Shaping a minibinder for 6-carboxy-5,6,7,8-tetrahydropterin synthase

An aspartate on a strand of 6-carboxy-5,6,7,8-tetrahydropterin synthase sets a negative charge among the histidines and small residues of the site considered here. The binder is a 70-residue miniprotein. All structures and binding outcomes below are computational estimates, and none has been measured.

Target sequence: MFFAPKEIKTETGESLVYNLHRTMVSKEFTFDAAHHLFNYEGKCKSLHGHTYHLQIAVSGYLDDRGMTYDFGDLKNIYKNHLEPYLDHRYLNESLPYMNTTAENMVFWIFQTTSKYLSEERELRLEYVRLYETPTAFAEFRREWLDD

Starting binder: ERKYTDEELDEILENDEDYKELKRKYPNLKKSKPLQIILDGKIAYLFFVRTKDGLFLFLIKENGKVIEFQ

The binder meets the target with four strands. On the first, Leu35 and Ile37 lie against the target's Tyr90, and the Ile38 backbone hydrogen-bonds to the target's Glu93. On the second, Phe48 nestles among target residues Asp32, Ala33, Ala34, His88 and Arg89, while Arg50 forms a salt bridge with that aspartate. The third lays Leu55 and Leu57 around the target's Gly49, and the fourth sets Phe69 against the target's Leu47. Each candidate makes substitutions in the running best, initially this starting binder.

If the binder is edited by Leu35 to Pro and Ile38 to Arg, it is predicted to bind about as strongly. Proline gives up packing against the target's Arg89 and Tyr90, but binder Ser32 gains a hydrogen bond to target His88, perhaps compensating. Arginine keeps the backbone bond to target Glu93. Neither substitution is retained.

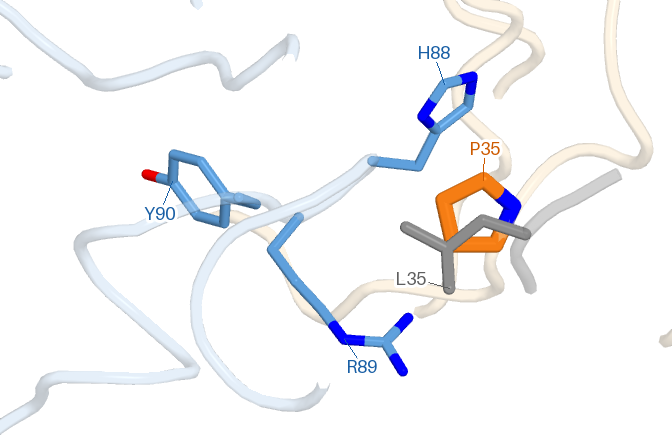
Leu35 to Pro beside target His88, Arg89 and Tyr90, with the old side chain gray, the new one orange and target residues blue. Only one of the repeated predictions is pictured each time, with dashes for its possible hydrogen bonds; a bond that most other predictions lack is treated as absent in the text.

Carrying Leu39 to His, Leu46 to Phe and Phe69 to Met, the binder forms a far weaker predicted interaction. The new Phe46 presses against the target's Ala34, Leu47 and Tyr90, while binder Phe48 loses target Arg89 and binder Leu57 loses target Ala34. The added ring may crowd its neighbors, though the other substitutions could also be responsible.

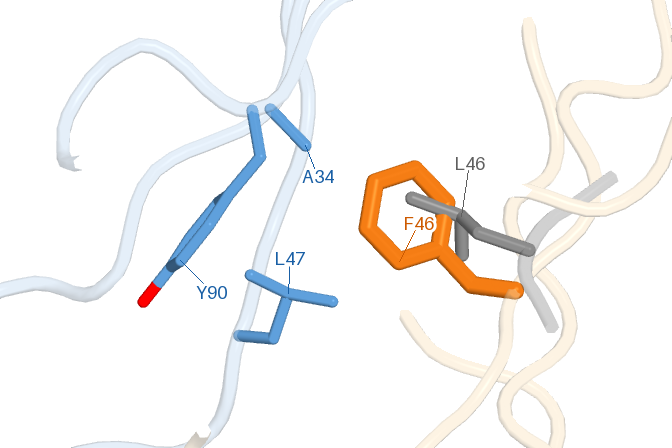
Leu46 to Phe with target Ala34, Leu47 and Tyr90.

With Phe48 to Pro and Leu57 to Phe, predicted engagement with the target fades sharply. No reliable bound arrangement emerges. Both original side chains lie on the target's Ala34; proline removes a central ring and suits a strand poorly, while phenylalanine may be too bulky for the leucine's place.

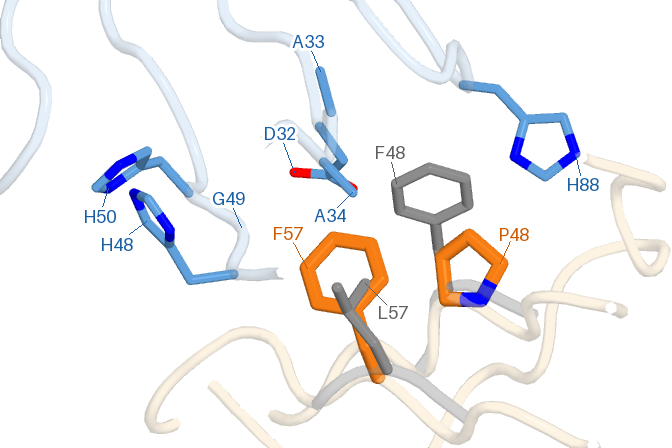
Leu57 to Phe and Phe48 to Pro with target Asp32, Ala34, His48, Gly49 and His88.

Relative to the running best, Leu35 to Pro and Phe48 to Leu make a much poorer predicted binder. Leu48 still meets the target's Asp32, Ala33 and His88 but falls short of Ala34 and Arg89. Since Pro35 is tolerated in the first candidate, the missing aromatic ring is the likelier cause.

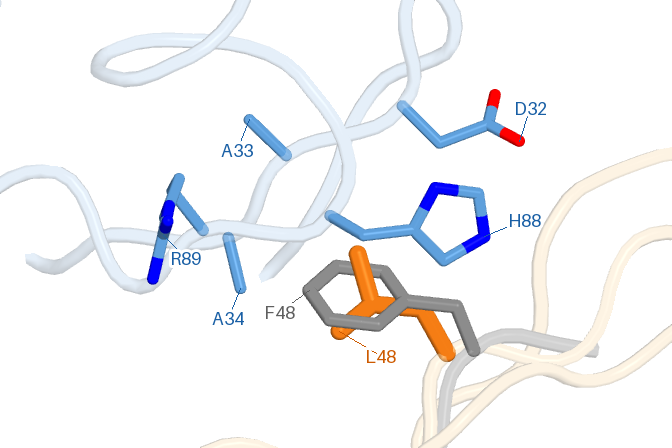
Phe48 to Leu with target Asp32, Ala33, Ala34, His88 and Arg89.

Edited by Leu35 to His and Leu46 to Arg, the binder is expected to bind far less strongly. Its placement becomes uncertain, so new contacts cannot be read. Leu46 originally just grazes the target's Ala34 and Leu47, and a long, charged side chain may fit badly in those nonpolar surroundings.

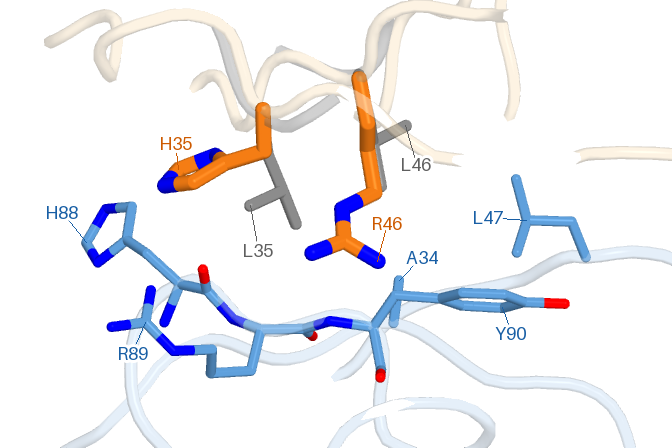
Leu35 to His and Leu46 to Arg, laid onto the earlier design's pose, with target Ala34, Leu47, His88, Arg89 and Tyr90.

Carrying Leu46 to His, Arg50 to Asn and Gln70 to Asn, the binder has a much weaker modelled interaction. Again the complex is not dependably placed. Neutral Asn50 cannot form the salt bridge to the target's Asp32, and position 46 again turns polar; either could contribute.

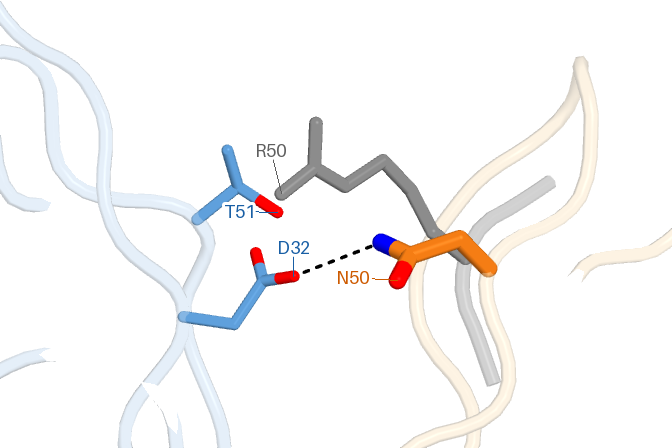
Arg50 to Asn with target Asp32 and Thr51.

With Ile38 to Thr and Phe69 to Tyr, predicted engagement intensifies. Threonine, which suits strands well, keeps the backbone bond to the target's Glu93. Tyrosine keeps a ring against the target's Leu47 and adds a hydroxyl. These unchanged partners do not explain the gain. The candidate becomes the running best, carrying both substitutions forward.

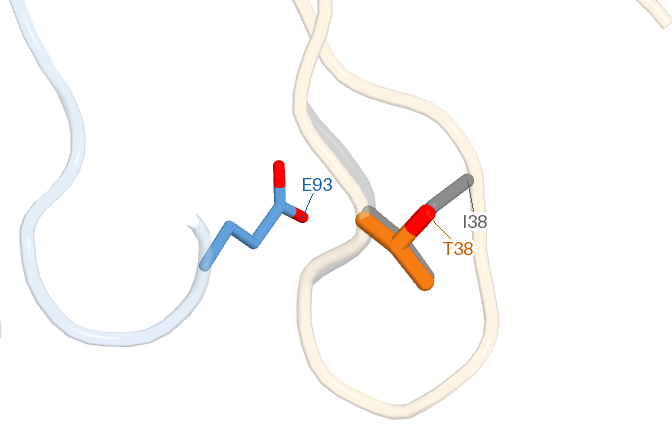
Ile38 to Thr with target Glu93.

Relative to that design, Asn28 to Tyr, Leu39 to Tyr and Arg50 to Lys make a better predicted binder. Where Leu39 only brushes the target's Tyr90, Tyr39 lies against both Tyr90 and Leu47. Lys50 preserves the salt bridge to target Asp32 and also packs against it, while Tyr28 makes no lasting contact. Fuller packing plausibly helps, though no substitution is isolated. All three enter the running best.

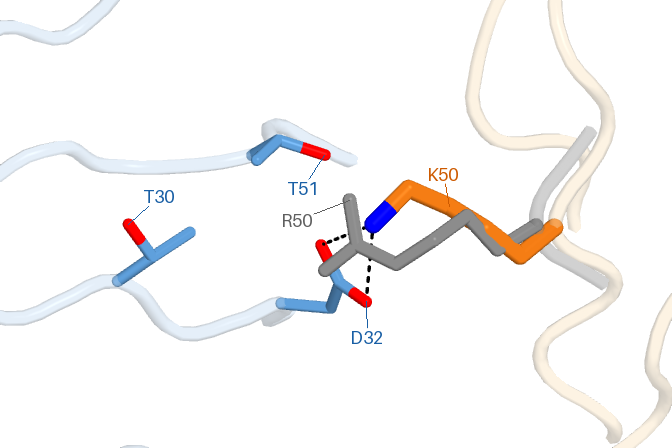
Arg50 to Lys with target Thr30, Asp32 and Thr51.

If the binder is edited by Leu35 to Phe, Ile37 to Asn and Tyr69 to Met, it is predicted to bind far less strongly. Phe35 shifts from the target's Arg89 to His88, and Asn37 hydrogen-bonds to the target backbone at His88 and Tyr90. However, binder Thr38 loses its bond to target Glu93, and binder Phe48 loses target Arg89. The new bonds may come at the cost of displacing the first strand.

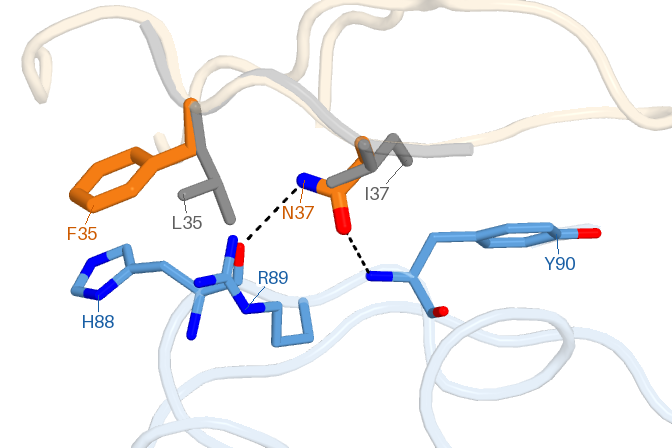
Ile37 to Asn and Leu35 to Phe, with the old binder laid onto the new pose, beside target His88, Arg89 and Tyr90.

Carrying Tyr4 to Phe and Asp40 to Met, the binder forms a predicted interaction that roughly matches that of the running best. Neither loop position holds the target before or after. Binder Tyr39 gains a hydrogen bond to the backbone of target Leu47, without evident benefit, and the running best stands.

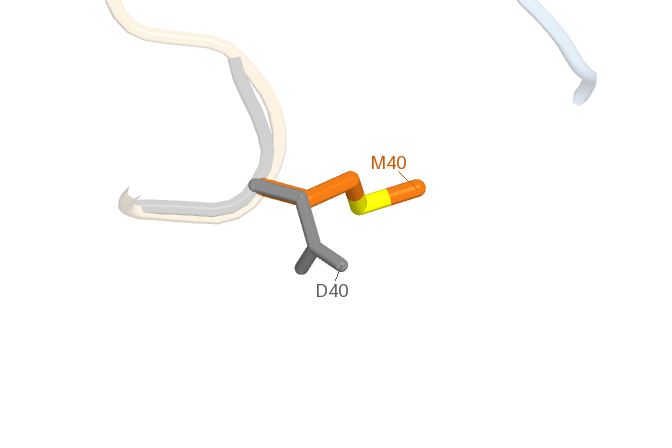
Asp40 to Met, with no target residue close enough to be drawn.

The engagement of the Glu17 to Lys and Glu68 to Ile variant likely remains steady in the model. These positions, on the second helix and fourth strand, make no sustained target contact, which probably explains why removing their negative charges matters little. Neither is kept.

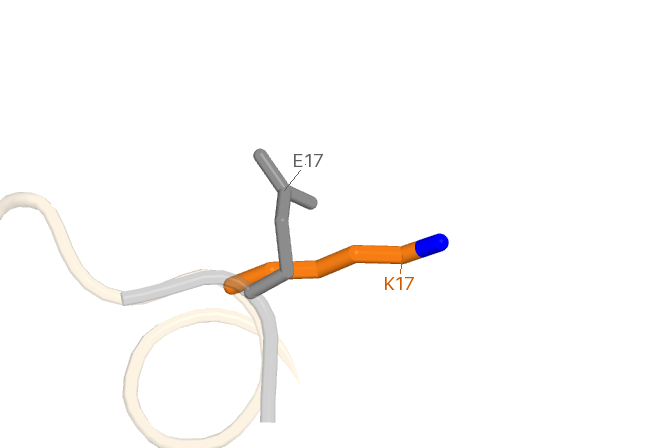
Glu17 to Lys, with no target residue near enough to appear.

Relative to the running best, Asp10 to Val and Glu21 to Lys make a roughly equivalent predicted binder. Both sit on helices, clear of the target with either side chain, so their charges seem unimportant to the interface. They too are set aside.

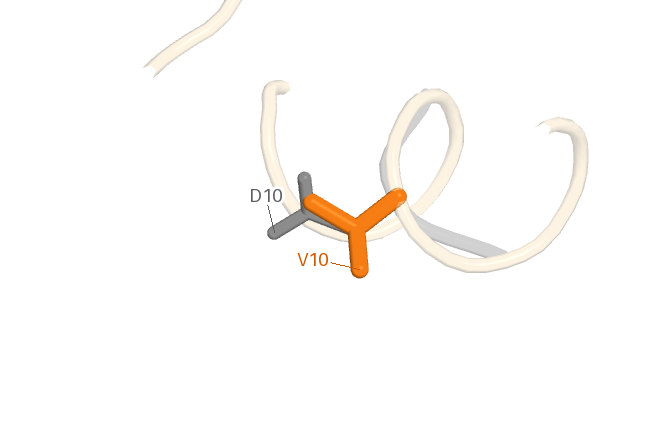
Asp10 to Val, with no target residue within drawing range.

Edited by Tyr4 to Phe and Thr38 to Ile, the binder is expected to bind about as strongly. Position 4 stays clear of the target, and isoleucine makes the same backbone bond to target Glu93. This reversal suggests that the earlier gain owes more to Tyr69 than to Thr38. The running best keeps its threonine.

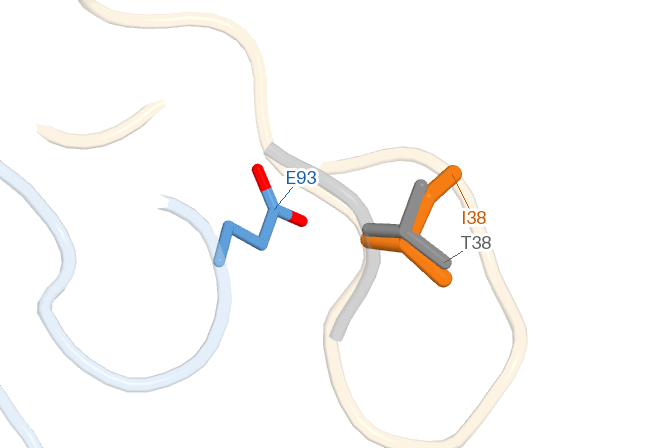
Thr38 to Ile with target Glu93.

Carrying Thr38 to Pro and Leu55 to Asn, the binder forms a far weaker predicted interaction. Proline, which lacks an amide hydrogen, loses the bond to target Glu93 and rests on target Tyr90 instead. Asn55 trades packing on the target's Asp32, Gly49 and His50 for hydrogen bonds to Asp32 and Thr51. Water competes for such bonds, so they may not repay the lost nonpolar cover.

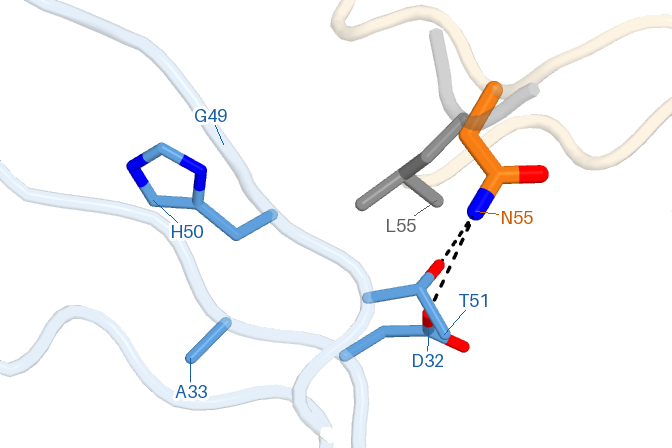
Leu55 to Asn with target Asp32, Ala33, Gly49, His50 and Thr51.

With Lys50 to Gly, Leu57 to Phe and Tyr69 to Leu, modelled engagement fades steeply. Glycine abandons the target's Asp32. Phe57 keeps only Gly49 of the leucine's target partners, and binder Leu55 slips off target Gly49 and His50. Although Leu69 still meets target Leu47, the lost salt bridge and disturbed packing probably both count.

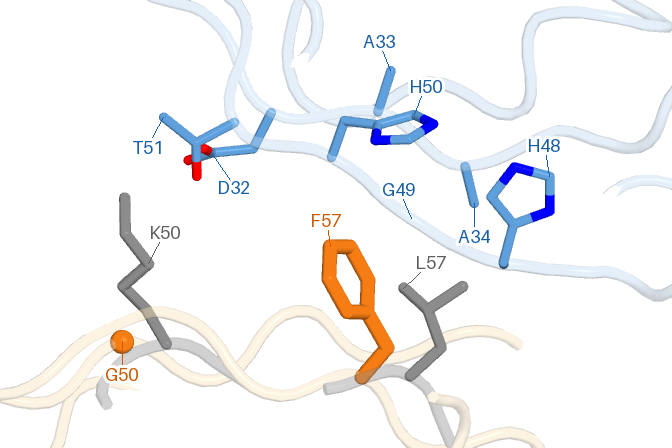
Leu57 to Phe and Lys50 to Gly with target Asp32, Ala34, His48, Gly49 and His50.

Relative to the running best, Phe48 to Tyr, Leu59 to Arg and Tyr69 to Phe make a much poorer predicted binder. Tyr48 hydrogen-bonds to the target backbone at Ala34 and Arg89, but binder Leu55 and Leu57 both lose packing, hinting that the hydroxyl shifts the sheet. Arg59 only skims target Leu47 and Phe69 still lies against it, yet either may share responsibility.

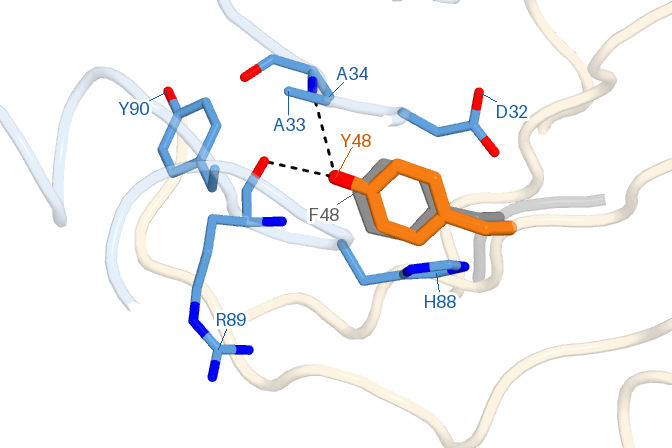
Phe48 to Tyr with target Asp32, Ala33, Ala34, His88, Arg89 and Tyr90.

If the binder is edited by Ile37 to Glu and Tyr39 to His, it is predicted to bind far less strongly. Isoleucine packs against the target's Tyr90 and Glu93, whereas glutamate brings a like charge close to the latter. His39 loses the tyrosine's hold on target Leu47 and Tyr90. Repulsion and lost packing are both plausible causes.

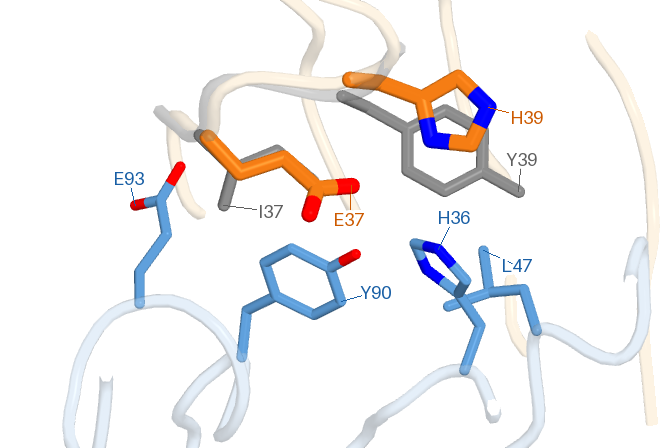
Ile37 to Glu and Tyr39 to His with target His36, Leu47, Tyr90 and Glu93.

Carrying Gln36 to Ser and Tyr69 to Asp, the binder forms a weaker predicted interaction. Position 36 remains marginal to target Glu93. Asp69 touches the target's Ser46 and Leu47 and hydrogen-bonds to its backbone at Leu47 and His48, but a small charged group probably covers the leucine less well than a ring.

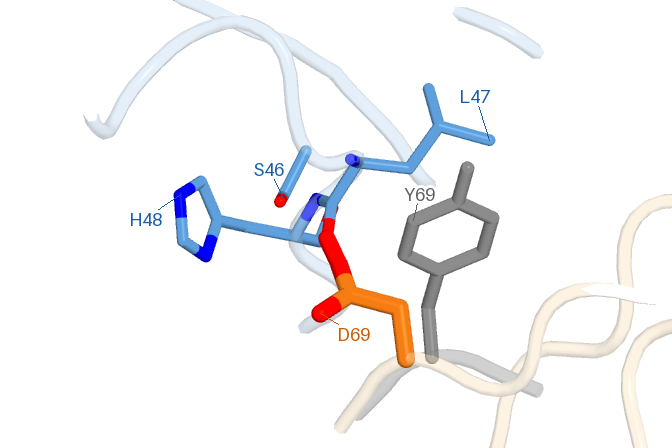
Tyr69 to Asp with target Ser46, Leu47 and His48.

With Ser32 to Ala, Ile37 to Phe and Thr38 to Val, predicted engagement fades markedly. Ala32, like the serine, only grazes target His88, and Val38 keeps the backbone bond to target Glu93. Phe37 retains target Tyr90 but loses Glu93, while binder Phe48 loses target Arg89 and binder Leu57 loses target Ala34. The bulkier residue at 37 is the likeliest disturbance.

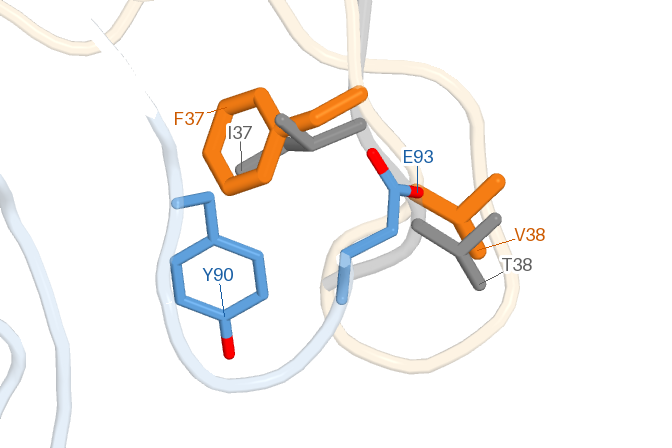
Ile37 to Phe and Thr38 to Val with target Tyr90 and Glu93.

The best design overall carries Asn28 to Tyr, Ile38 to Thr, Leu39 to Tyr, Arg50 to Lys and Phe69 to Tyr. It is predicted to bind more strongly than the starting binder, with a confidently modelled interface that includes a backbone hydrogen bond between binder Gln70 and target Gly49.

Final binder: ERKYTDEELDEILENDEDYKELKRKYPYLKKSKPLQITYDGKIAYLFFVKTKDGLFLFLIKENGKVIEYQ

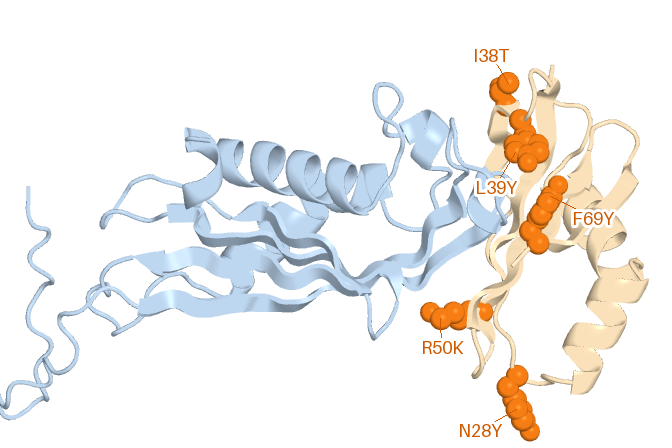
The whole final complex, with the target pale blue, the binder pale orange and side chains that differ from the start as orange spheres.

For this target, the predictions favor a closely fitted, largely nonpolar sheet face. At its center, the binder needs phenylalanine at 48, between the target's Ala34 and Arg89, and leucines at 55 and 57 around the target's Gly49. Lysine or arginine at 50 answers the target's Asp32. Isoleucine at 37 and tyrosine at 39 cover the target's Tyr90, and tyrosines at 39 and 69 meet its Leu47. Position 38 accepts several side chains, provided its backbone can bond to the target's Glu93.

The predictions disfavor proline at 38 or 48, extra bulk at 37 or 57, replacing Leu46, losing the positive charge at 50, and placing an acid near the target's Glu93, although these lessons come from combined substitutions. Candidates that exchange nonpolar packing for new hydrogen bonds repeatedly fare worse, and those that change only positions away from the interface make little predicted difference.